The site on this target, a ubiquitin-like domain-containing protein from Chloracidobacterium, poses a mixed chemical problem. A strand offers backbone hydrogen bonds, hydrophobic side chains lie between that strand and a helix, and acidic residues border the patch. A nanobody has to cover the greasy surface while satisfying the polar groups around it.

Target sequence: MSDVDITFRNENNGKEVEVTVSDDMTADAILRNLVEAGVIPNIPGATLVFRNMQLRPNQTLAQAGIVSGDTIGIFLNTRGGSAERRGQPAMGCPPRPLGA

Starting nanobody: QVQLQESGGGLVQAGGSLKLSCTASGLTSGIKALGWFRQIARKKREFVASINLRDGSTNYLDSVKGRFIISRDDAKNTLYLQMNSLKPEDTAVYYCAAGTNYNLNTSRGRIIYWGQGTQVTVSS

A model of the two together, with the target as the first chain:
């Protein structure tokens, strides 16, 4: 029900955009909107990252504890995209396999 | 990528007029409305006016109805705000806005993209 004033940072190129977002939007809905607005390209496997934690697709900004003034990273998997969970590093990312 | 650049702000005496412009680039079908908000220091941005990109309908903050006119140039993706009969209480930073809903004066299920803002100062 609340708006949050946040910054999205594209972690691949460092570009930022300042927005106001309804905090009931899910990560998945936000990513679709960012693609439709041309902020990021339509690459499968894009994710939102806050405090080094990937938001789940159905997680809302409110559920992630995101408030006005926060910066949220956009991670684009430009290697042809896949799930990053296979063999992810500990602590921790798993070393392999390739996220695609 | 949607980009919004305002211009036309400045200092004007009460009773005067000013026309703001916003050049919008990178608009895609995901952008449903364009509009203007304003911000007095340390307050939240206040809705001023919007135009629905599908049907051209407009909405205004009650206190500016009859004094402010929002319009756009279809071919140039340029948004305007004609501000007449300006009052000292209209002093603010004016922001161009692009939104993913057809009515920018709603808080549900949408993203608003902001320009950098242009200062309007109305002297008494």
């Amino acid at each position: 029900m609340s708006d949050v004033d946040i910054t999205f940072r594209n972690e691949n190129n460092g570009k930022e955009v300042e927005v106001t977002v309804s905090d009931d939007m899910t990560a998945d809905a936000i990513l679709r909107n960012l693609v439709e607005a041309g902020v990021i390209p339509n690459i499968p496997g894009a994710t939102l990252v806050f405090r080094n934690m990937q938001l789940r697709p159905n997680q809302t900004l409110a559920q992630a504890g995101i408030v006005s003034g926060d910066t949220i990273g956009i991670f684009l998997n430009t290697r042809g995209g896949s799930a990053e969970r296979r063999g992810q590093p500990a602590m921790g990312c798993p070393p392999r396999p390739l996220g695609a | 990528q949607v980009q919004l650049q305002e211009s036309g702000g400045g200092l004007v005496q009460a009773g005067g007029s000013l026309k703001l412009s916003c050049t919008a680039s990178g608009l895609t079908s995901g952008i449903k409305a364009l509009g203007w908000f304003r911000q007095i220091a340390r307050k939240k941005r206040e809705f001023v006016a919007s135009i629905n990109l599908r049907d051209g309908s407009t909405n205004y903050l009650d206190s500016v109805k009859g004094r402010f006119i929002i319009s756009r140039d279809d071919a140039k993706n340029t948004l305007y705000l004609q501000m007449n009969s300006l009052k000292p209480e209209d002093t603010a930073v004016y922001y161009c806005a692009a939104g993913t809903n057809y009515n920018l004066n709603t808080s549900r299920g949408r993203i608003i993209y902001w320009g950098q803002g242009t200062q309007v100062t109305v002297s008494s």

All structures and binding effects here are computed, and none has been measured. Numbering runs sequentially along each chain, without an antibody scheme.

The binder's CDR3 runs along the target's strand at Thr20 and Ser22 and reaches across to the helix at Asn33, Leu34 and Ala37. Each variant mutates one binder residue and is compared with the reference, the best design so far, initially the starting nanobody.

## Variant 1: R108K

Arg108, in CDR3, only grazes the target's Ser22. With lysine, predicted binding is essentially unchanged, and the reference stays. Lys108 brushes Ser22 and Asp24, so either long, positive side chain seems acceptable at this acidic edge.

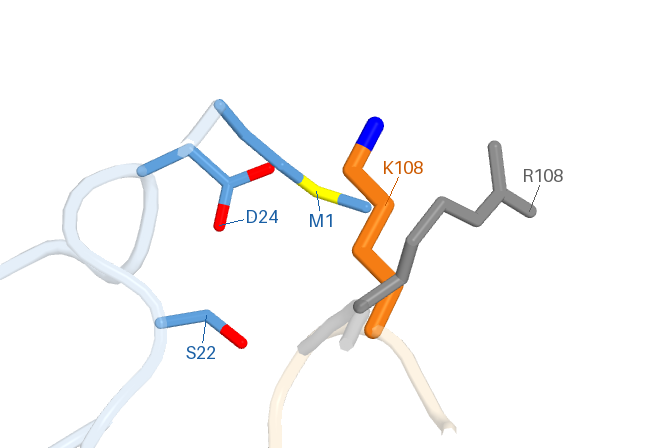
R108K near the target's Met1, Ser22 and Asp24, with the old side chain gray, the new one orange and target residues blue. Throughout, dashed lines are the polar contacts of just the one model drawn; the discussion ignores those that don't recur across predictions.

## Variant 2: Y113R

Tyr113, at the end of CDR3, packs against the target's Val17, Val19, Leu34, Ala37 and Val39. The arginine variant scores far below the reference. The model cannot place it with confidence, probably because a charged group is a poor substitute for a ring on this hydrophobic patch.

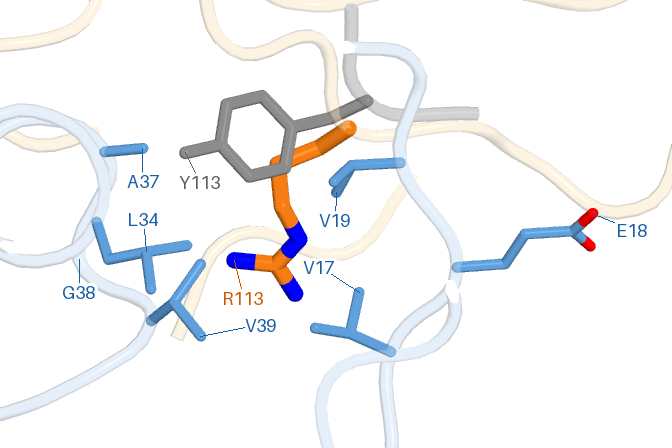
Y113R with the target's Val17, Val19, Leu34, Ala37 and Val39.

## Variant 3: T28H

In CDR1, Thr28 hydrogen-bonds to the backbone of the target's Glu36 and rests on Ala37. Histidine is computed to be unfavorable. It bonds to both residues' backbones and packs against them, but the binder's Thr100 loses its hydrogen bond to the target's Asn33. The larger ring may nudge the binder along the helix.

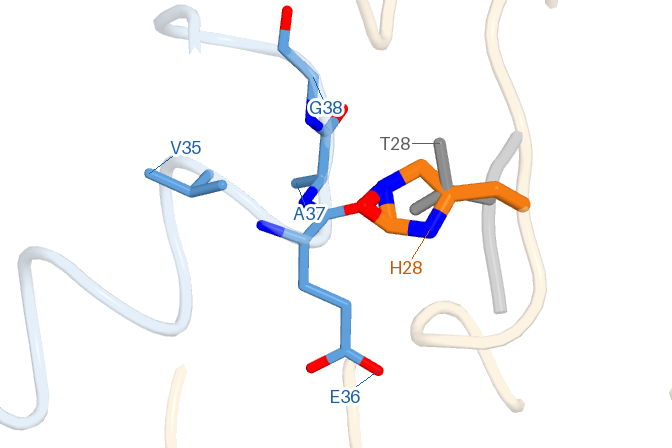
T28H beside the target's Glu36 and Ala37.

## Variant 4: G109A

Gly109, in CDR3, makes a backbone hydrogen bond to the target's Ser22. Alanine reduces predicted binding. The bond disappears and Ala109 merely skims Ser22, Asp24 and Met25, suggesting that a methyl group disturbs the loop and offers little in return.

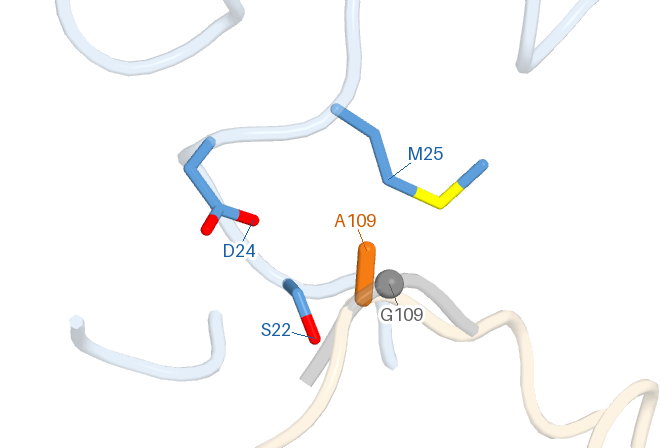
G109A near the target's Ser22, Asp24 and Met25.

## Variant 5: S107F

Ser107, also in CDR3, bonds to the target's Ser22 through its backbone. The phenylalanine variant scores about level with the reference and is not kept. Its ring hardly reaches the target's Asp3. The binder's Arg110 loses its salt bridge to Asp3 while Tyr113 gains a hydrogen bond to Asn33, changes that may offset each other.

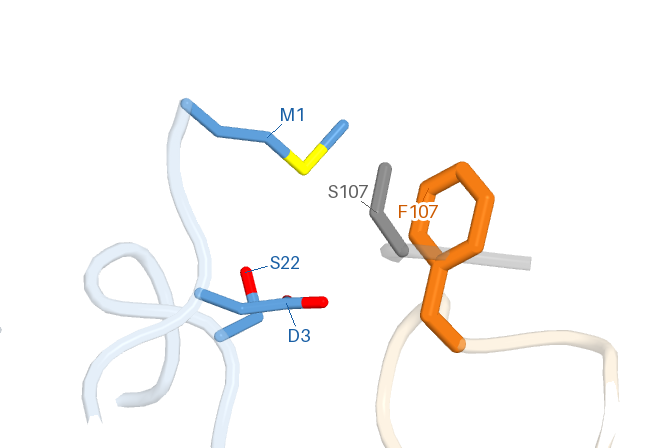
S107F with the target's Met1, Asp3 and Ser22.

## Variant 6: G109V

Valine replaces Gly109, whose backbone bonds to the target's Ser22. This variant is expected to be a weaker binder. Val109 packs against Ser22 and Met25 without that bond, and the binder also loses hydrogen bonds from Gln1 to Gly38 and Thr100 to Asn33. A branched, nonpolar side chain may unsettle the wider fit.

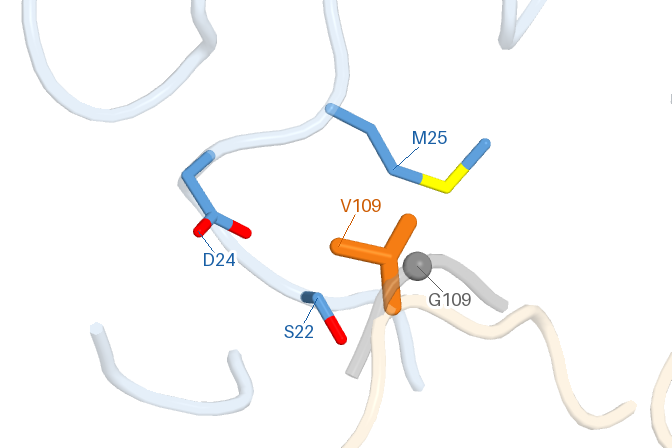
G109V beside the target's Ser22, Asp24 and Met25.

## Variant 7: G109N

Asparagine puts a polar amide on the same Ser22-bonded glycine position. Predicted binding is about the same, so glycine stays. Asn109 only brushes the target's Ser22 and Met25, but the binder's Gln1 gains packing against Gly38, and Tyr113 bonds to the backbone of Asn33. Since asparagine is larger than alanine, size alone cannot explain this position's preferences.

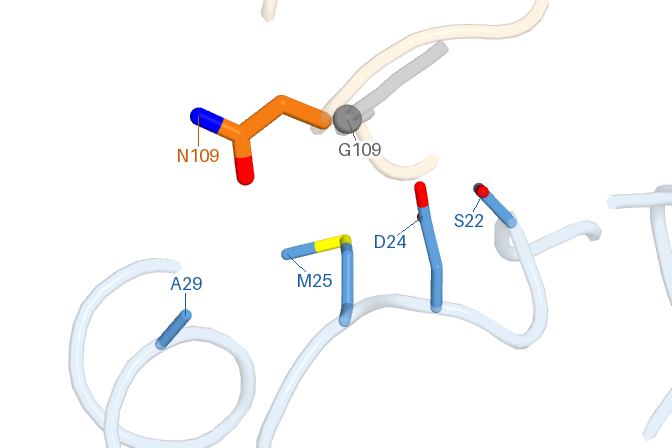
G109N near the target's Ser22, Asp24, Met25 and Ala29.

## Variant 8: T106I

Thr106 sits in CDR3 with no persistent target contact. Isoleucine improves predicted binding, and this variant becomes the reference. Ile106 makes no persistent contact either, so the interface does not explain the gain. An effect on the loop's own packing is possible.

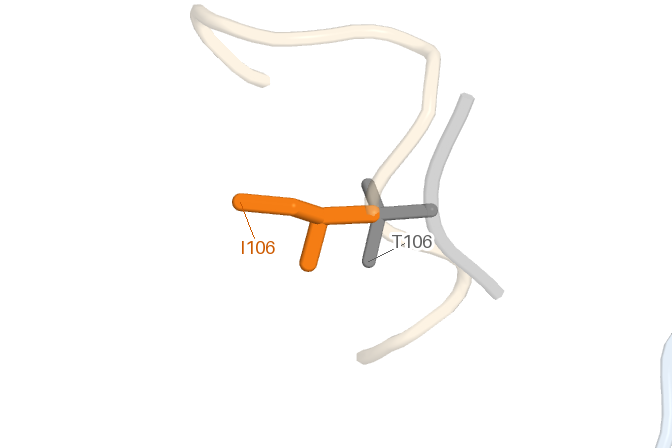
T106I, with no target residue close enough to draw.

## Variant 9: G109L

With Ile106 in place, Gly109 still bonds to the target's Ser22. The leucine variant is much less likely to bind, by the model. Leu109 lands on Val19, Val21, Met25, Ile30, Asn33 and Leu34, the patch that the binder's Ile111 covers in the reference. Meanwhile Thr28 loses Ala37, Thr100 its bond to Asn33, and Tyr113 its packing on Val17. Leucine appears to pull the loop out of register.

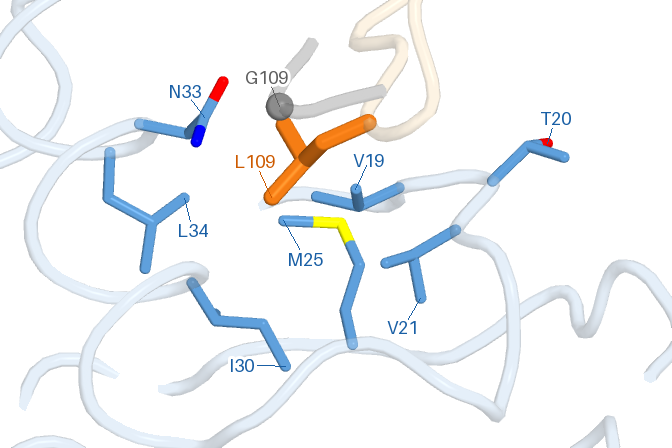
G109L with the target's Val19, Val21, Met25, Ile30 and Leu34, the old binder laid onto the new pose.

## Variant 10: I111L

Ile111 lies in the groove between the target's strand and helix, against Val19, Val21, Met25, Ile30, Asn33 and Leu34. Its isomer leucine sharply reduces predicted binding. Leu111 retains only Val21, Met25 and Asn33. Hydrophobicity hardly changes, so the groove probably selects for isoleucine's shape, branched next to the backbone.

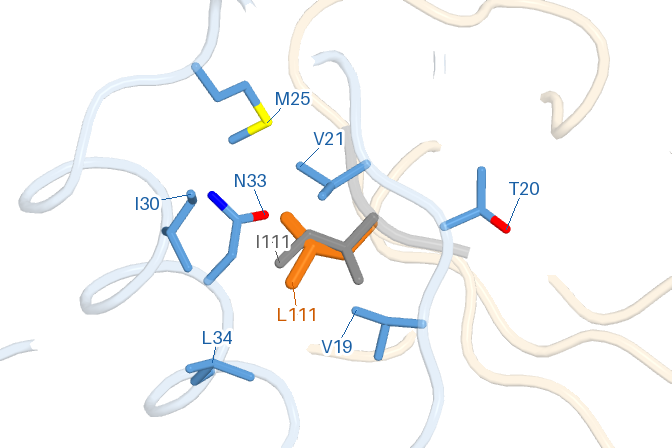
I111L among the target's Val19, Val21, Met25, Ile30, Asn33 and Leu34.

## Variant 11: I112N

Ile112, in CDR3, pairs backbone to backbone with the target's Thr20. Asparagine is computed to be strongly unfavorable, and no reliable binding mode emerges. Isoleucine favors an extended strand far more than asparagine does, so the side chain may be holding the backbone in shape for pairing.

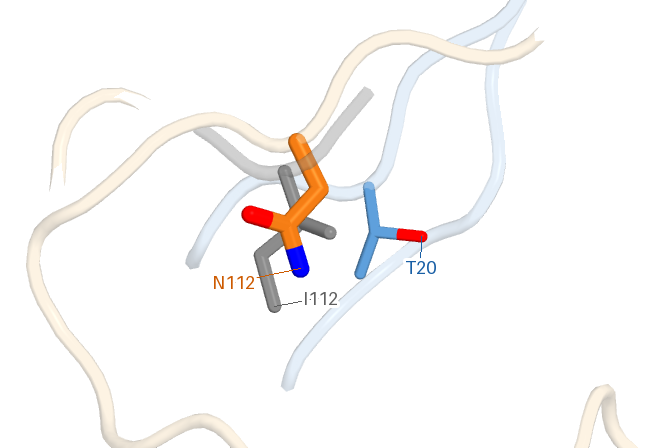
I112N beside the target's Thr20.

## Variant 12: Y102P

Tyr102, earlier in CDR3, has no lasting contact with the target. With proline, the design scores far below the reference. Pro102 also stays clear of the target, yet the binder's Gly109 loses its bond to Ser22. Proline's rigid backbone, or the missing aromatic ring, may reshape the loop.

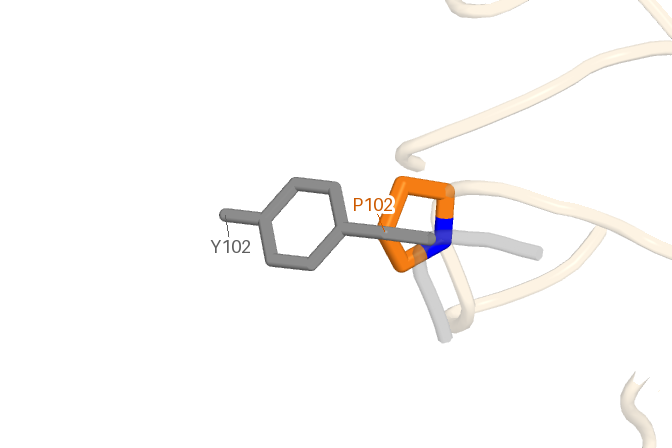
Y102P, with no target residue near enough to show.

## Variant 13: G109F

Phenylalanine takes the place of Gly109 and its backbone bond to the target's Ser22. Predicted binding is reduced. The binder adopts a different pose, with Phe109 against Val19, Val21, Met25, Asn33 and Leu34. Like leucine, the ring seems drawn into the hydrophobic groove at the expense of the original arrangement.

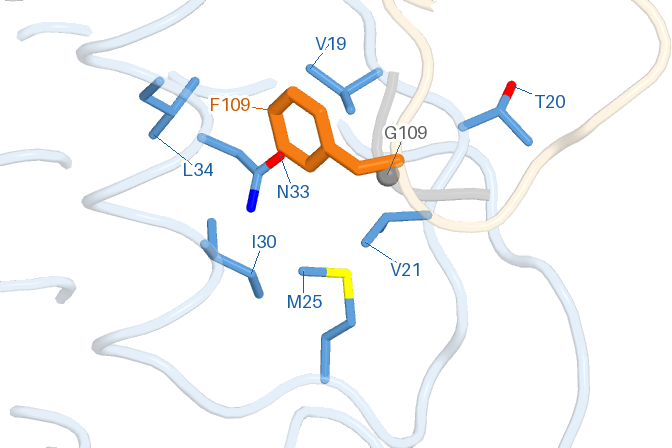
G109F with the target's Val19, Val21, Met25, Asn33 and Leu34, the old binder laid onto the new pose.

## Variant 14: G109V

Valine again replaces the Ser22-bonded Gly109, now alongside Ile106. A much weaker binder is expected. The model finds no dependable placement, leaving no contacts to interpret, though the direction agrees with the other nonpolar replacements here.

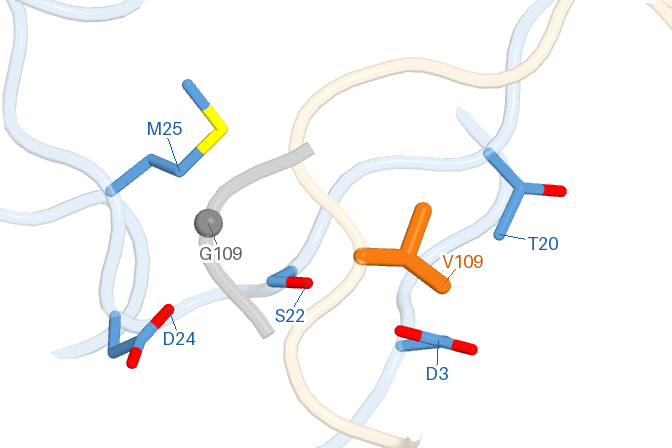
G109V near the target's Ser22, Asp24 and Met25, the variant laid onto the earlier design's pose.

## Variant 15: G109N

Asparagine likewise replaces Gly109, still bonded to the target's Ser22, in the Ile106 background. The variant scores above the reference and takes its place. The backbone of Asn109 bonds to both Ser22 and Asp24, and the binder's Val2 gains a backbone pairing with Ala37, although Tyr113 loses Val17. Asparagine, like glycine, tolerates unusual turn geometry and may settle the loop against this polar edge. It was neutral beside Thr106, so its benefit appears to depend on Ile106.

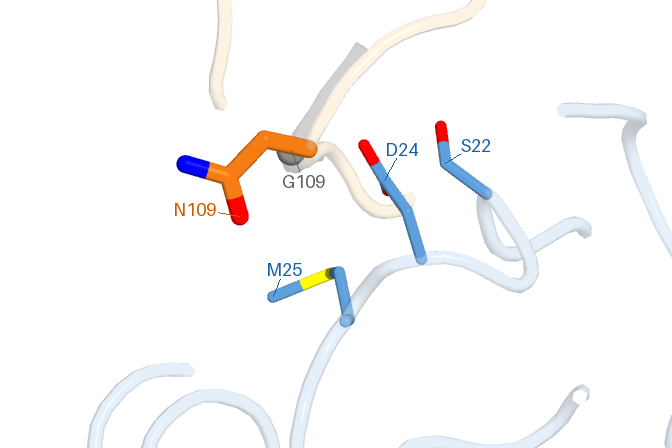
G109N beside the target's Ser22, Asp24 and Met25.

## Variant 16: Y113I

Tyr113 now covers the target's Val19, Leu34, Ala37 and Val39. Isoleucine greatly reduces predicted binding, and Ile113 reaches only Val39. The binder gains contacts from Ile31 to Ala37 and Ile111 to Leu34, plus a salt bridge from Arg45 to Glu18, but loses those from Gln1 to Val39, Val2 to Ala37 and Asn109 to Asp24. Taken with the arginine result, this suggests the patch needs a broad aromatic face.

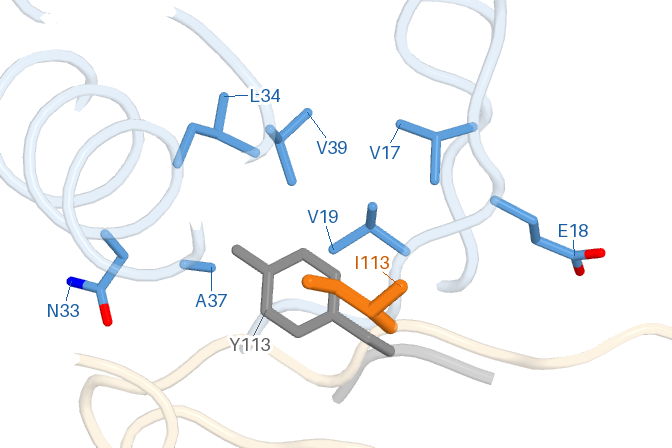
Y113I with the target's Val19, Leu34, Ala37 and Val39.

## Variant 17: R108L

In this reference, Arg108 makes a backbone hydrogen bond to the target's Ser22. Leucine makes the design far less likely to bind, by the model. The bond is gone, and Leu108 only skims Met1, Ser22 and Asp24. Since lysine was tolerated, albeit in the starting design, a positive or at least polar side chain probably suits this acidic neighborhood.

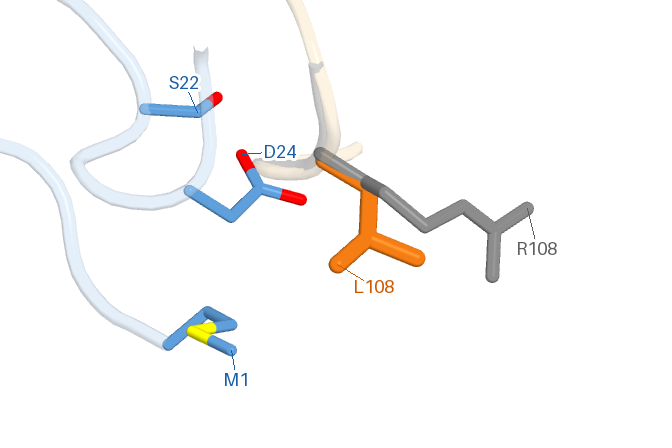
R108L near the target's Met1, Ser22 and Asp24.

## What this target wants

The best design is variant 15, which carries T106I and G109N and is predicted to bind far better than the start, with a confidently modelled interface.

Final nanobody: QVQLQESGGGLVQAGGSLKLSCTASGLTSGIKALGWFRQIARKKREFVASINLRDGSTNYLDSVKGRFIISRDDAKNTLYLQMNSLKPEDTAVYYCAAGTNYNLNISRNRIIYWGQGTQVTVSS

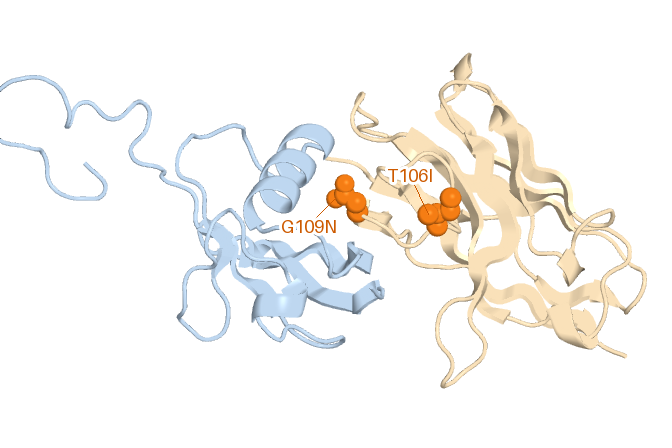
The final complex, with the target pale blue, the binder pale orange and the side chains changed from the start as orange spheres.

The predictions favor a CDR3 that pairs with the target's strand, Arg110 with Ser22 and Ile112 with Thr20, while Trp114 rests on Val19 and Thr20. The hydrophobic surface calls for particular shapes: isoleucine at binder position 111 for the groove, and tyrosine at 113 over Val19, Leu34, Ala37 and Val39.

Toward the target's Asp3, Ser22 and Asp24, the model prefers polar residues: a positive side chain at binder position 108 and asparagine at 109, paired with Ile106, while Arg110 supplies the salt bridge to Asp3. At the helix end, the small Thr28 fares better than histidine.

The mutations to avoid are nonpolar replacements at 109, leucine at 108 or 111, asparagine at 112, and loss of the ring at 113. Even away from the target, CDR3 is sensitive: the model rewards Ile106 and heavily penalizes Pro102.